Reshaping a nanobody against a universal stress protein

The target is the universal stress protein from Sandaracinus amylolyticus, or possibly one domain of it, and the binder is a nanobody, a single antibody domain.

Target sequence: MYKHILAATDFSDLGDRALQKASELAIRLDAKLTFVHVMVSEESASPMYAQHEVRAHVKRLGERLPQHKDVQVELEVRVGDAPTEILAAAEAHDADLIVIATRGERGFAEWLLGSTAERVVRNARRDVLIVT

Starting nanobody: QVQLVESGGGLVQAEGSLRLSCLVSGDTDLIVLMGWYRQAPGKQREFVARIFDSGRIEYADSVRGRFTISKDNSKKTLYLQMGSLQPEDTAVYYCRLLRLKDYWGQGTQVTVSS

Residues are numbered sequentially along each chain. Both structures and binding effects here are computed, from a model's scoring of the interface, and nothing has been measured.

The site on the target combines a helix face (R55, V58, K59, G62, E63), a strand (V73, E74, L75) and loop residues between L65 and Q72. V58, L65 and L75 offer greasy surface, while R55, K59, E63, K69 and E74 supply charge. The nanobody meets it with three loops, CDR1, CDR2 and CDR3. In the starting model, CDR1 places D29 in a salt bridge with the target's R55, CDR2 reaches the 65–67 loop through R50, and CDR3 lays L98 and L100 along the strand and helix. Each mutant below is compared with the template, meaning the best design so far.

The first mutant carries two replacements, L30T in CDR1 and R96L in CDR3. L30 lies against the target's R55, V58 and K59, whereas R96 has no steady target contact. The result is a predicted gain, so both replacements enter the template. T30 keeps all three of its neighbors, L96 now rests on the target's K69, and the binder's V32 also reaches V58. Swapping a positive charge for a neutral side chain near K69 may ease repulsion, but the pair cannot be separated.

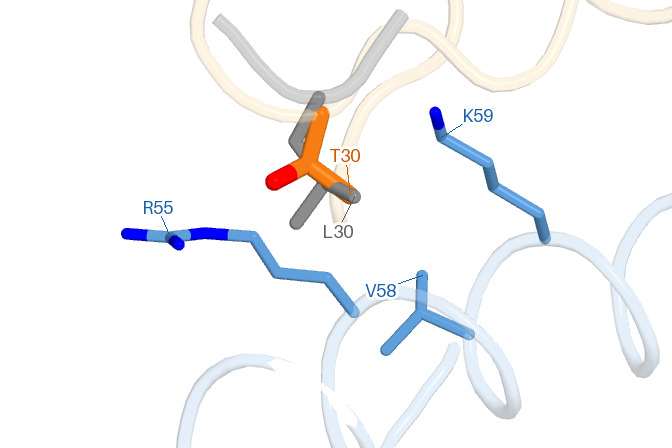
Close-up of L30T, with the old side chain in gray, the new one in orange and the target's R55, V58 and K59 in blue. Each close-up shows one of several predicted models, with close polar atoms joined by dashes; the description keeps to bonds found in a majority of the models.

Next come D29E in CDR1 and R50D in CDR2. D29 forms the salt bridge with the target's R55; the R50 side chain hydrogen-bonds to the backbone of L65 and P66 and lies against Q67. This mutant shows a large predicted loss, and the template stands. The model no longer places the binder with confidence, so there are no new contacts to read. D50 is shorter and reverses the charge, which probably costs the loop contacts, though D29E may share the blame.

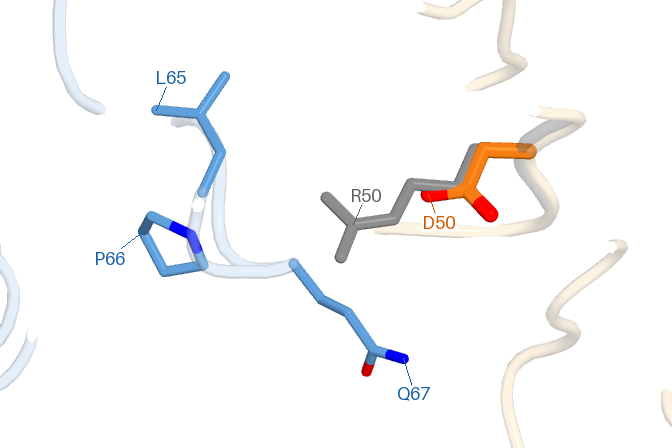
Close-up of R50D laid onto the earlier design's pose, with the target's L65, P66 and Q67.

The following mutant combines I31D in CDR1 with L98E in CDR3. I31 only grazes the target's K59, while L98 sits against L65 and L75. By the score it is far inferior, and neither replacement is kept. The binding pose is again uncertain. Placing a negative charge against greasy L65 and L75 is a plausible cause, but I31D adds a second charge and the two effects are not isolated.

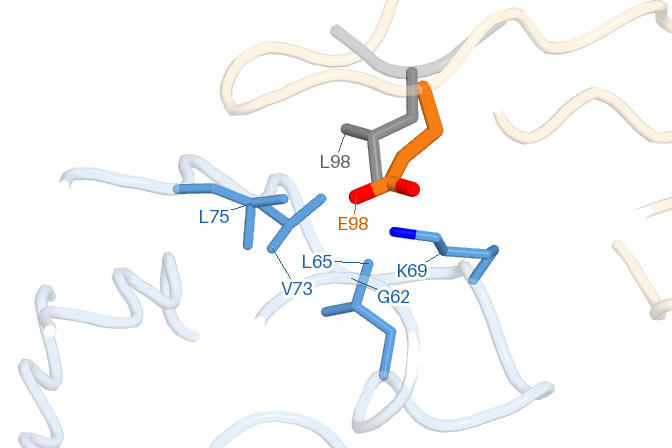
Close-up of L98E laid onto the earlier design's pose, with the target's G62, L65, K69, V73 and L75.

V32L in CDR1 now joins R56S in CDR2. V32 nestles among the target's V58, K59, G62 and L75, and R56 forms a salt bridge with E63. The predicted loss is large, and the template is unchanged. The pose cannot be trusted. Serine has no charge to offer E63, and leucine is bulkier than valine; either could matter.

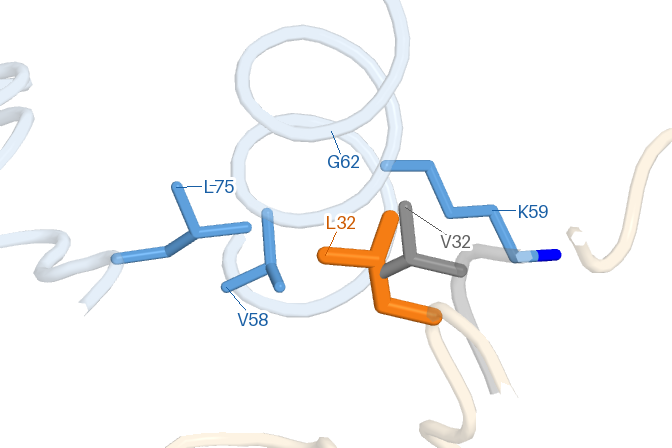
Close-up of V32L, with the target's V58, K59, G62 and L75.

Another pair is R50H in CDR2 and K101Y in CDR3. R50 holds the 65–67 loop as before, and K101 lies against the target's E74. Far inferior by the score, this mutant is dropped. The model finds no dependable placement. Histidine is shorter than arginine and mostly uncharged, and tyrosine gives up the positive charge facing E74, so both replacements remain suspects.

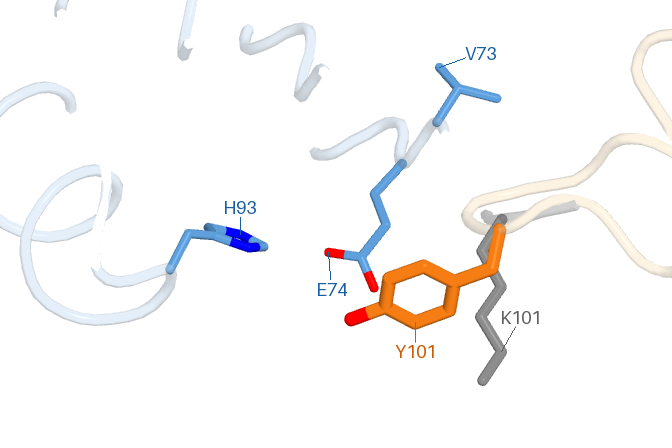
Close-up of K101Y laid onto the earlier design's pose, with the target's V73, E74 and H93.

V32L returns, this time with R99V in CDR3. V32 has the same four target neighbors, while R99 makes only marginal contact with V58 and L75. Once more there is a large predicted loss, and the template holds. No reliable contacts survive for comparison. V32L has now failed in two different pairings, which hints that the extra bulk is unwelcome, without proving it.

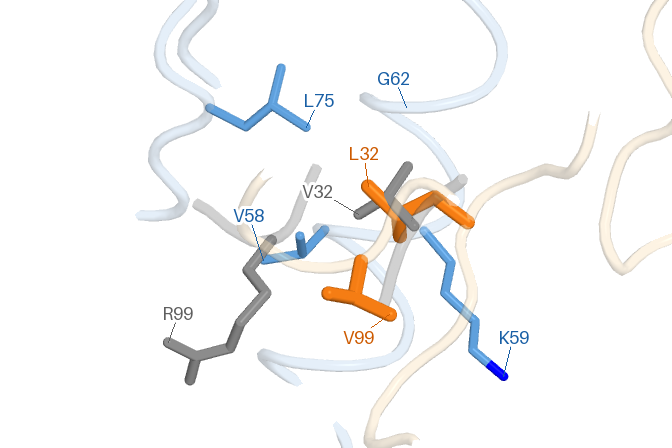
Close-up of V32L and R99V, with the target's V58, K59, G62 and L75.

E58Y in CDR2 is then paired with L100V in CDR3. E58 hydrogen-bonds to the target's Q67. L100 rests on V58, and its backbone hydrogen-bonds to the backbone of L75. The mutant scores much worse, so the template stays. Its pose is not credible enough to interpret. Valine offers less greasy surface than leucine, and tyrosine removes a negative charge, but the pair hides which change weighs more.

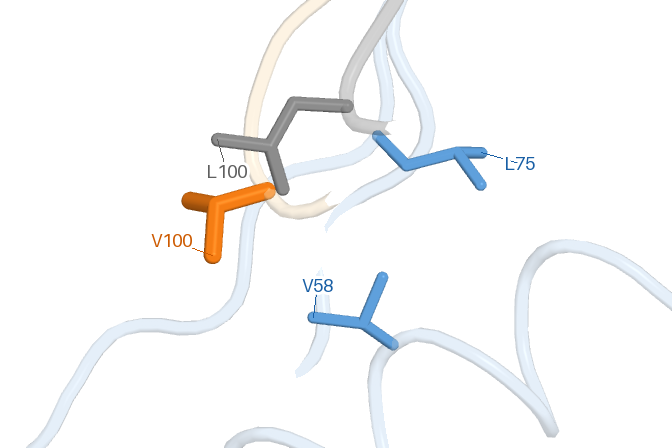
Close-up of L100V, with the target's V58 and L75.

D29Y tests CDR1 alone, at the residue that forms the salt bridge with the target's R55. This single replacement brings a large predicted loss and is discarded. The model loses confidence in the whole placement. Tyrosine carries no negative charge with which to pair with R55, and that is the likeliest reason.

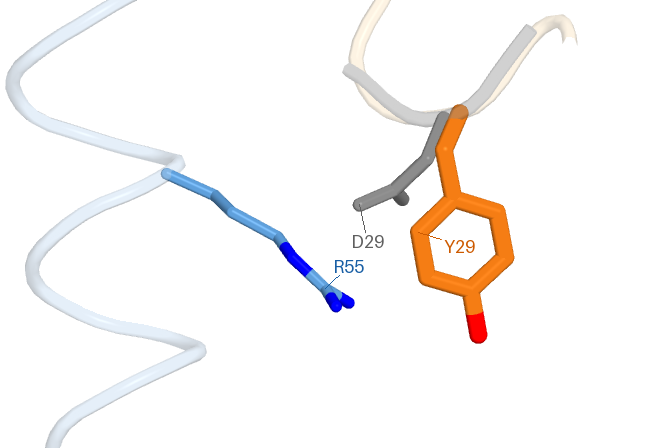
Close-up of D29Y, with the target's R55.

L100I changes only the shape of a greasy CDR3 side chain, the one resting on the target's V58. The mutant is inferior by the score, a plain loss rather than a collapse, and L100 remains. I100 keeps the backbone hydrogen bond to L75 but loses V58, and the binder's L98 loses L65. T30 gains a hydrogen bond to R55. The contacts alone do not settle which difference matters.

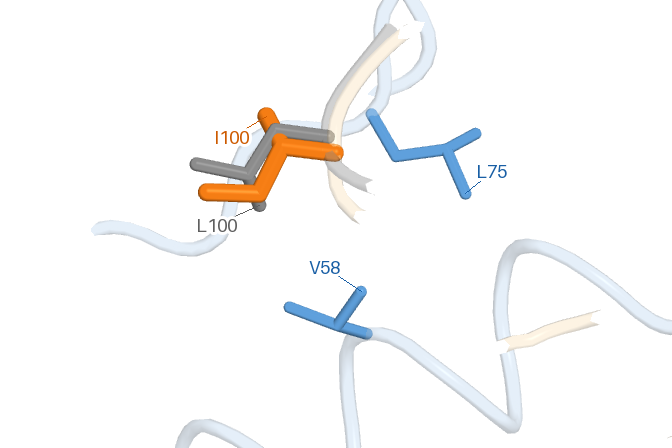
Close-up of L100I, with the target's V58 and L75.

L100H puts a polar ring at the same place, where leucine touches V58 and the backbone bonds to L75. The score is essentially level, so the template is retained. H100 keeps the backbone hydrogen bond but not V58, and L98 again leaves L65. Since L100I loses these same two contacts and scores worse, their loss cannot by itself explain either result.

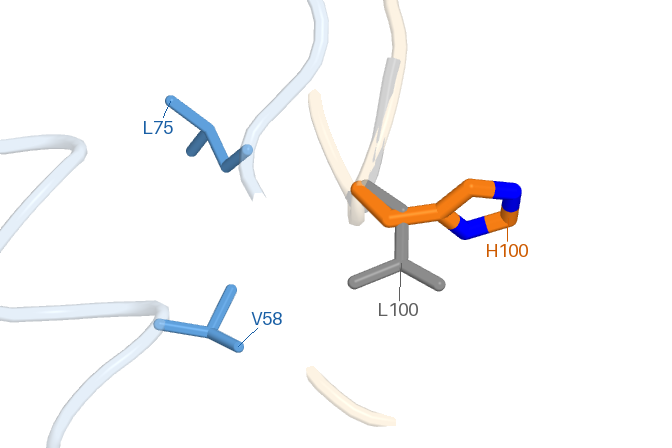
Close-up of L100H, with the target's V58 and L75.

L100Y tries a larger aromatic ring in that spot, against the same V58 contact and L75 backbone bond. This mutant is superior by the score, and Y100 joins the template. It preserves both interactions, although L98 still loses L65. A broad aromatic face against V58 probably helps.

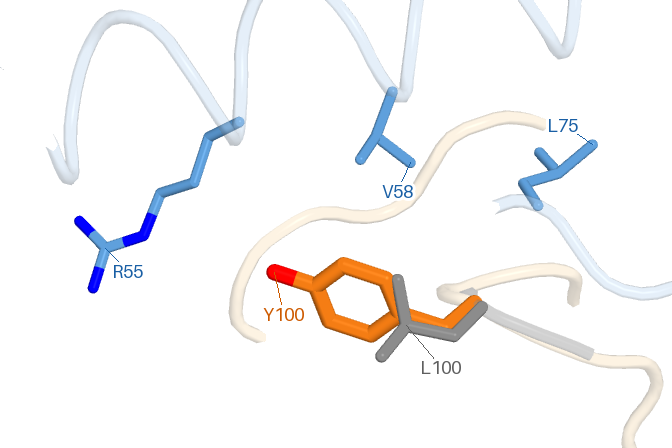
Close-up of L100Y, with the target's R55, V58 and L75.

I31P returns to CDR1, where I31 makes only slight contact with the target's K59. The predicted loss is large, and I31 stays. P31 has no steady target contact, and its neighbors suffer: T30 loses R55 and V58, and V32 loses L75. Proline restricts the backbone, so it probably disturbs the loop that presents those residues.

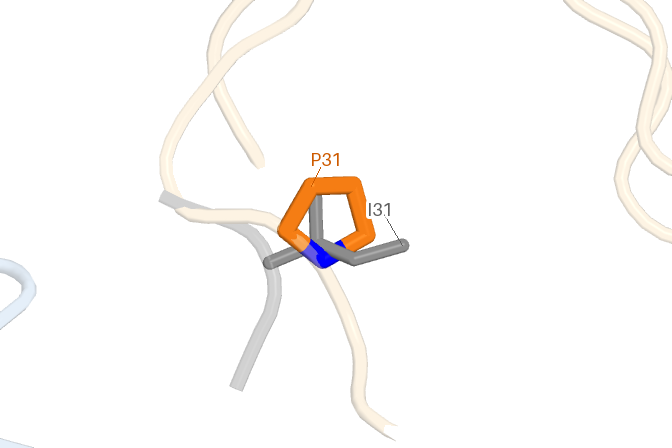
Close-up of I31P, with no target residue close enough to be drawn.

L98Q replaces a greasy CDR3 side chain, now lying against the target's L75, with a neutral polar one. A predicted gain follows, and Q98 is carried forward. Q98 rests on L65 and hydrogen-bonds to K69. Its polar end probably suits this mixed patch, where leucine could offer K69 no hydrogen bond.

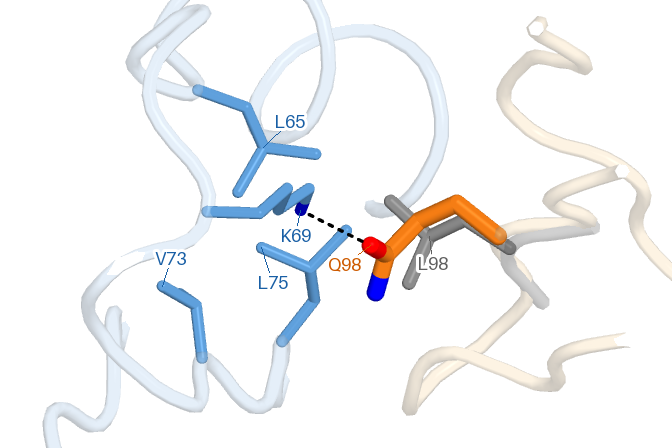
Close-up of L98Q, with the target's L65, K69, V73 and L75.

T30Y in CDR1 and F52E in CDR2 are tried together. T30 touches the target's R55, V58 and K59, and F52 lies against E63. The mutant is far inferior by the score and is set aside. Its placement is unreliable. E52 would bring a negative charge toward negative E63, a likely penalty, but the bulk of Y30 could also contribute.

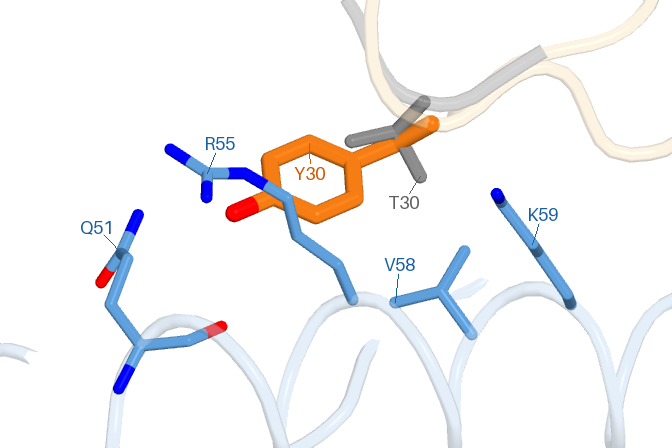
Close-up of T30Y laid onto the earlier design's pose, with the target's Q51, R55, V58 and K59.

Two CDR2 replacements follow, D53E and E58T. D53 forms a salt bridge with the target's K59, and E58 hydrogen-bonds to Q67. Despite their mildness, the predicted loss is large, and neither is kept. E53 still pairs with K59 and T58 still bonds to Q67, so the contacts do not explain the drop.

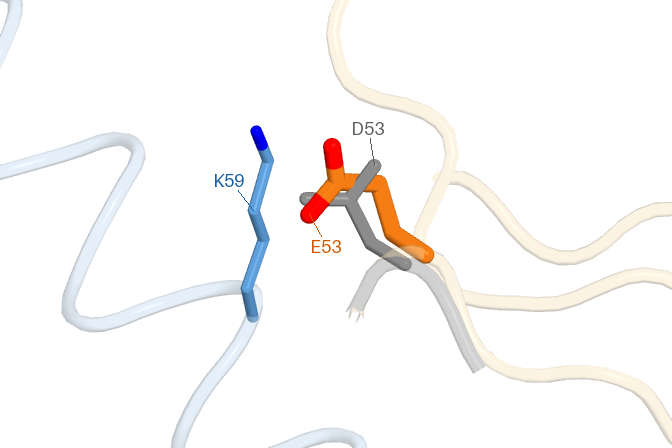
Close-up of D53E, with the target's K59.

R50Y isolates the CDR2 arginine whose side chain bonds to the backbone of the target's L65 and P66. This mutant scores far worse, and R50 remains. Y50 keeps the bond to P66 but loses the one to L65. Elsewhere the binder gains contacts: L33 with L65, Y37 with the backbone of K69, and D102 in a salt bridge with K69. These do not compensate, perhaps because tyrosine lacks arginine's charge and its many hydrogen-bonding groups.

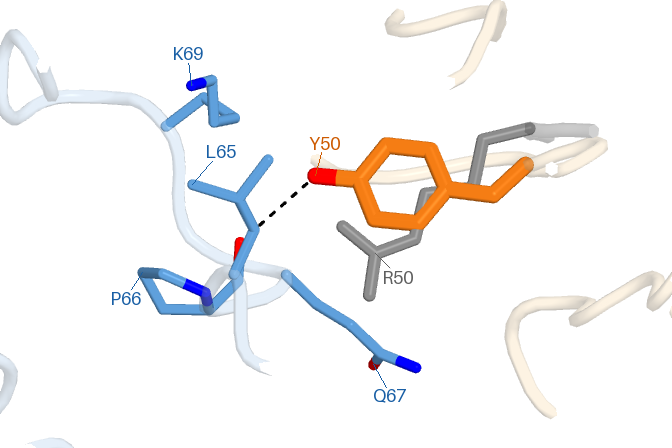
Close-up of R50Y, with the target's L65, P66, Q67 and K69.

R50L removes the polar end of that side chain entirely, leaving nothing to bond to the backbone of L65 and P66. Again the predicted loss is large, and the template is unchanged. The pose becomes untrustworthy. Leucine can rest against a surface but cannot form side-chain hydrogen bonds, which fits the result.

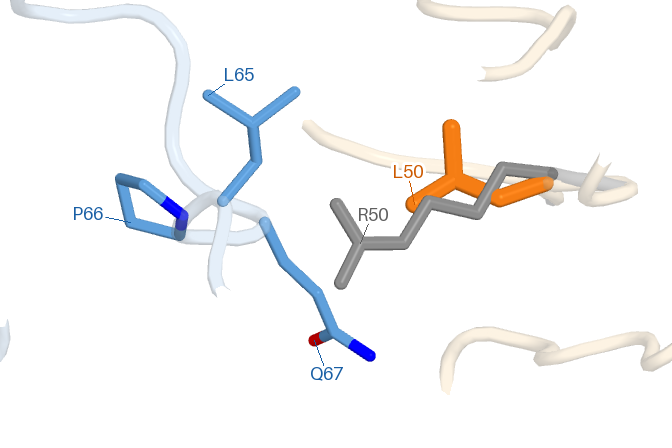
Close-up of R50L laid onto the earlier design's pose, with the target's L65, P66 and Q67.

The best design overall is therefore the template carrying L30T, R96L, L100Y and L98Q. It shows a large predicted gain over the starting nanobody, with a confidently modelled interface.

Final nanobody: QVQLVESGGGLVQAEGSLRLSCLVSGDTDTIVLMGWYRQAPGKQREFVARIFDSGRIEYADSVRGRFTISKDNSKKTLYLQMGSLQPEDTAVYYCLLQRYKDYWGQGTQVTVSS

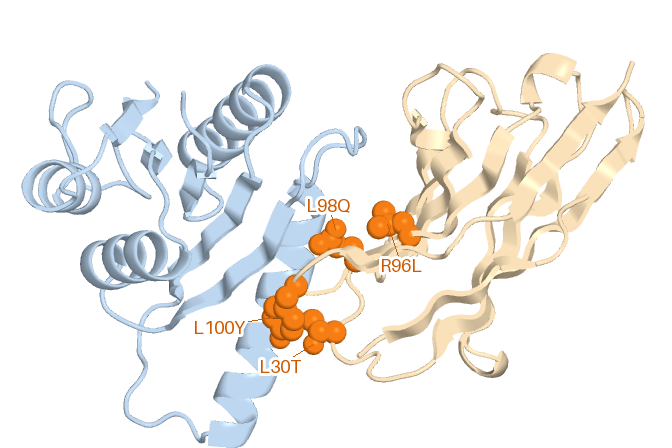
The whole final complex, with the target in pale blue, the binder in pale orange and the side chains that differ from the start as orange spheres.

What does this target want from a binder? The predictions most clearly favor arginine at 50, where a long, positive side chain can bond to the backbone of the 65–67 loop; tyrosine and leucine each fail there alone, and aspartate and histidine fail in pairs. They also favor aspartate at 29 to face the target's R55. Tyrosine fails there alone, and even glutamate fails, though alongside R50D.

Along the strand and helix, position 100 does best with tyrosine against V58; histidine matches leucine, and isoleucine is worse. Position 98 favors neutral, polar glutamine, which can reach both L65 and K69. Glutamate there is doubtful, having been tried only beside I31D. Proline at 31 is best avoided.

Other lessons are more tentative. Threonine at 30 and leucine at 96 arrive together, so their shares are unknown. Valine at 32, phenylalanine at 52, aspartate at 53, arginine at 56 and glutamate at 58 are prudent to keep, because every mutant that changes them scores far worse, but always with a second replacement present. Finally, a longer contact list is not enough: R50Y gains several contacts and still loses badly by prediction.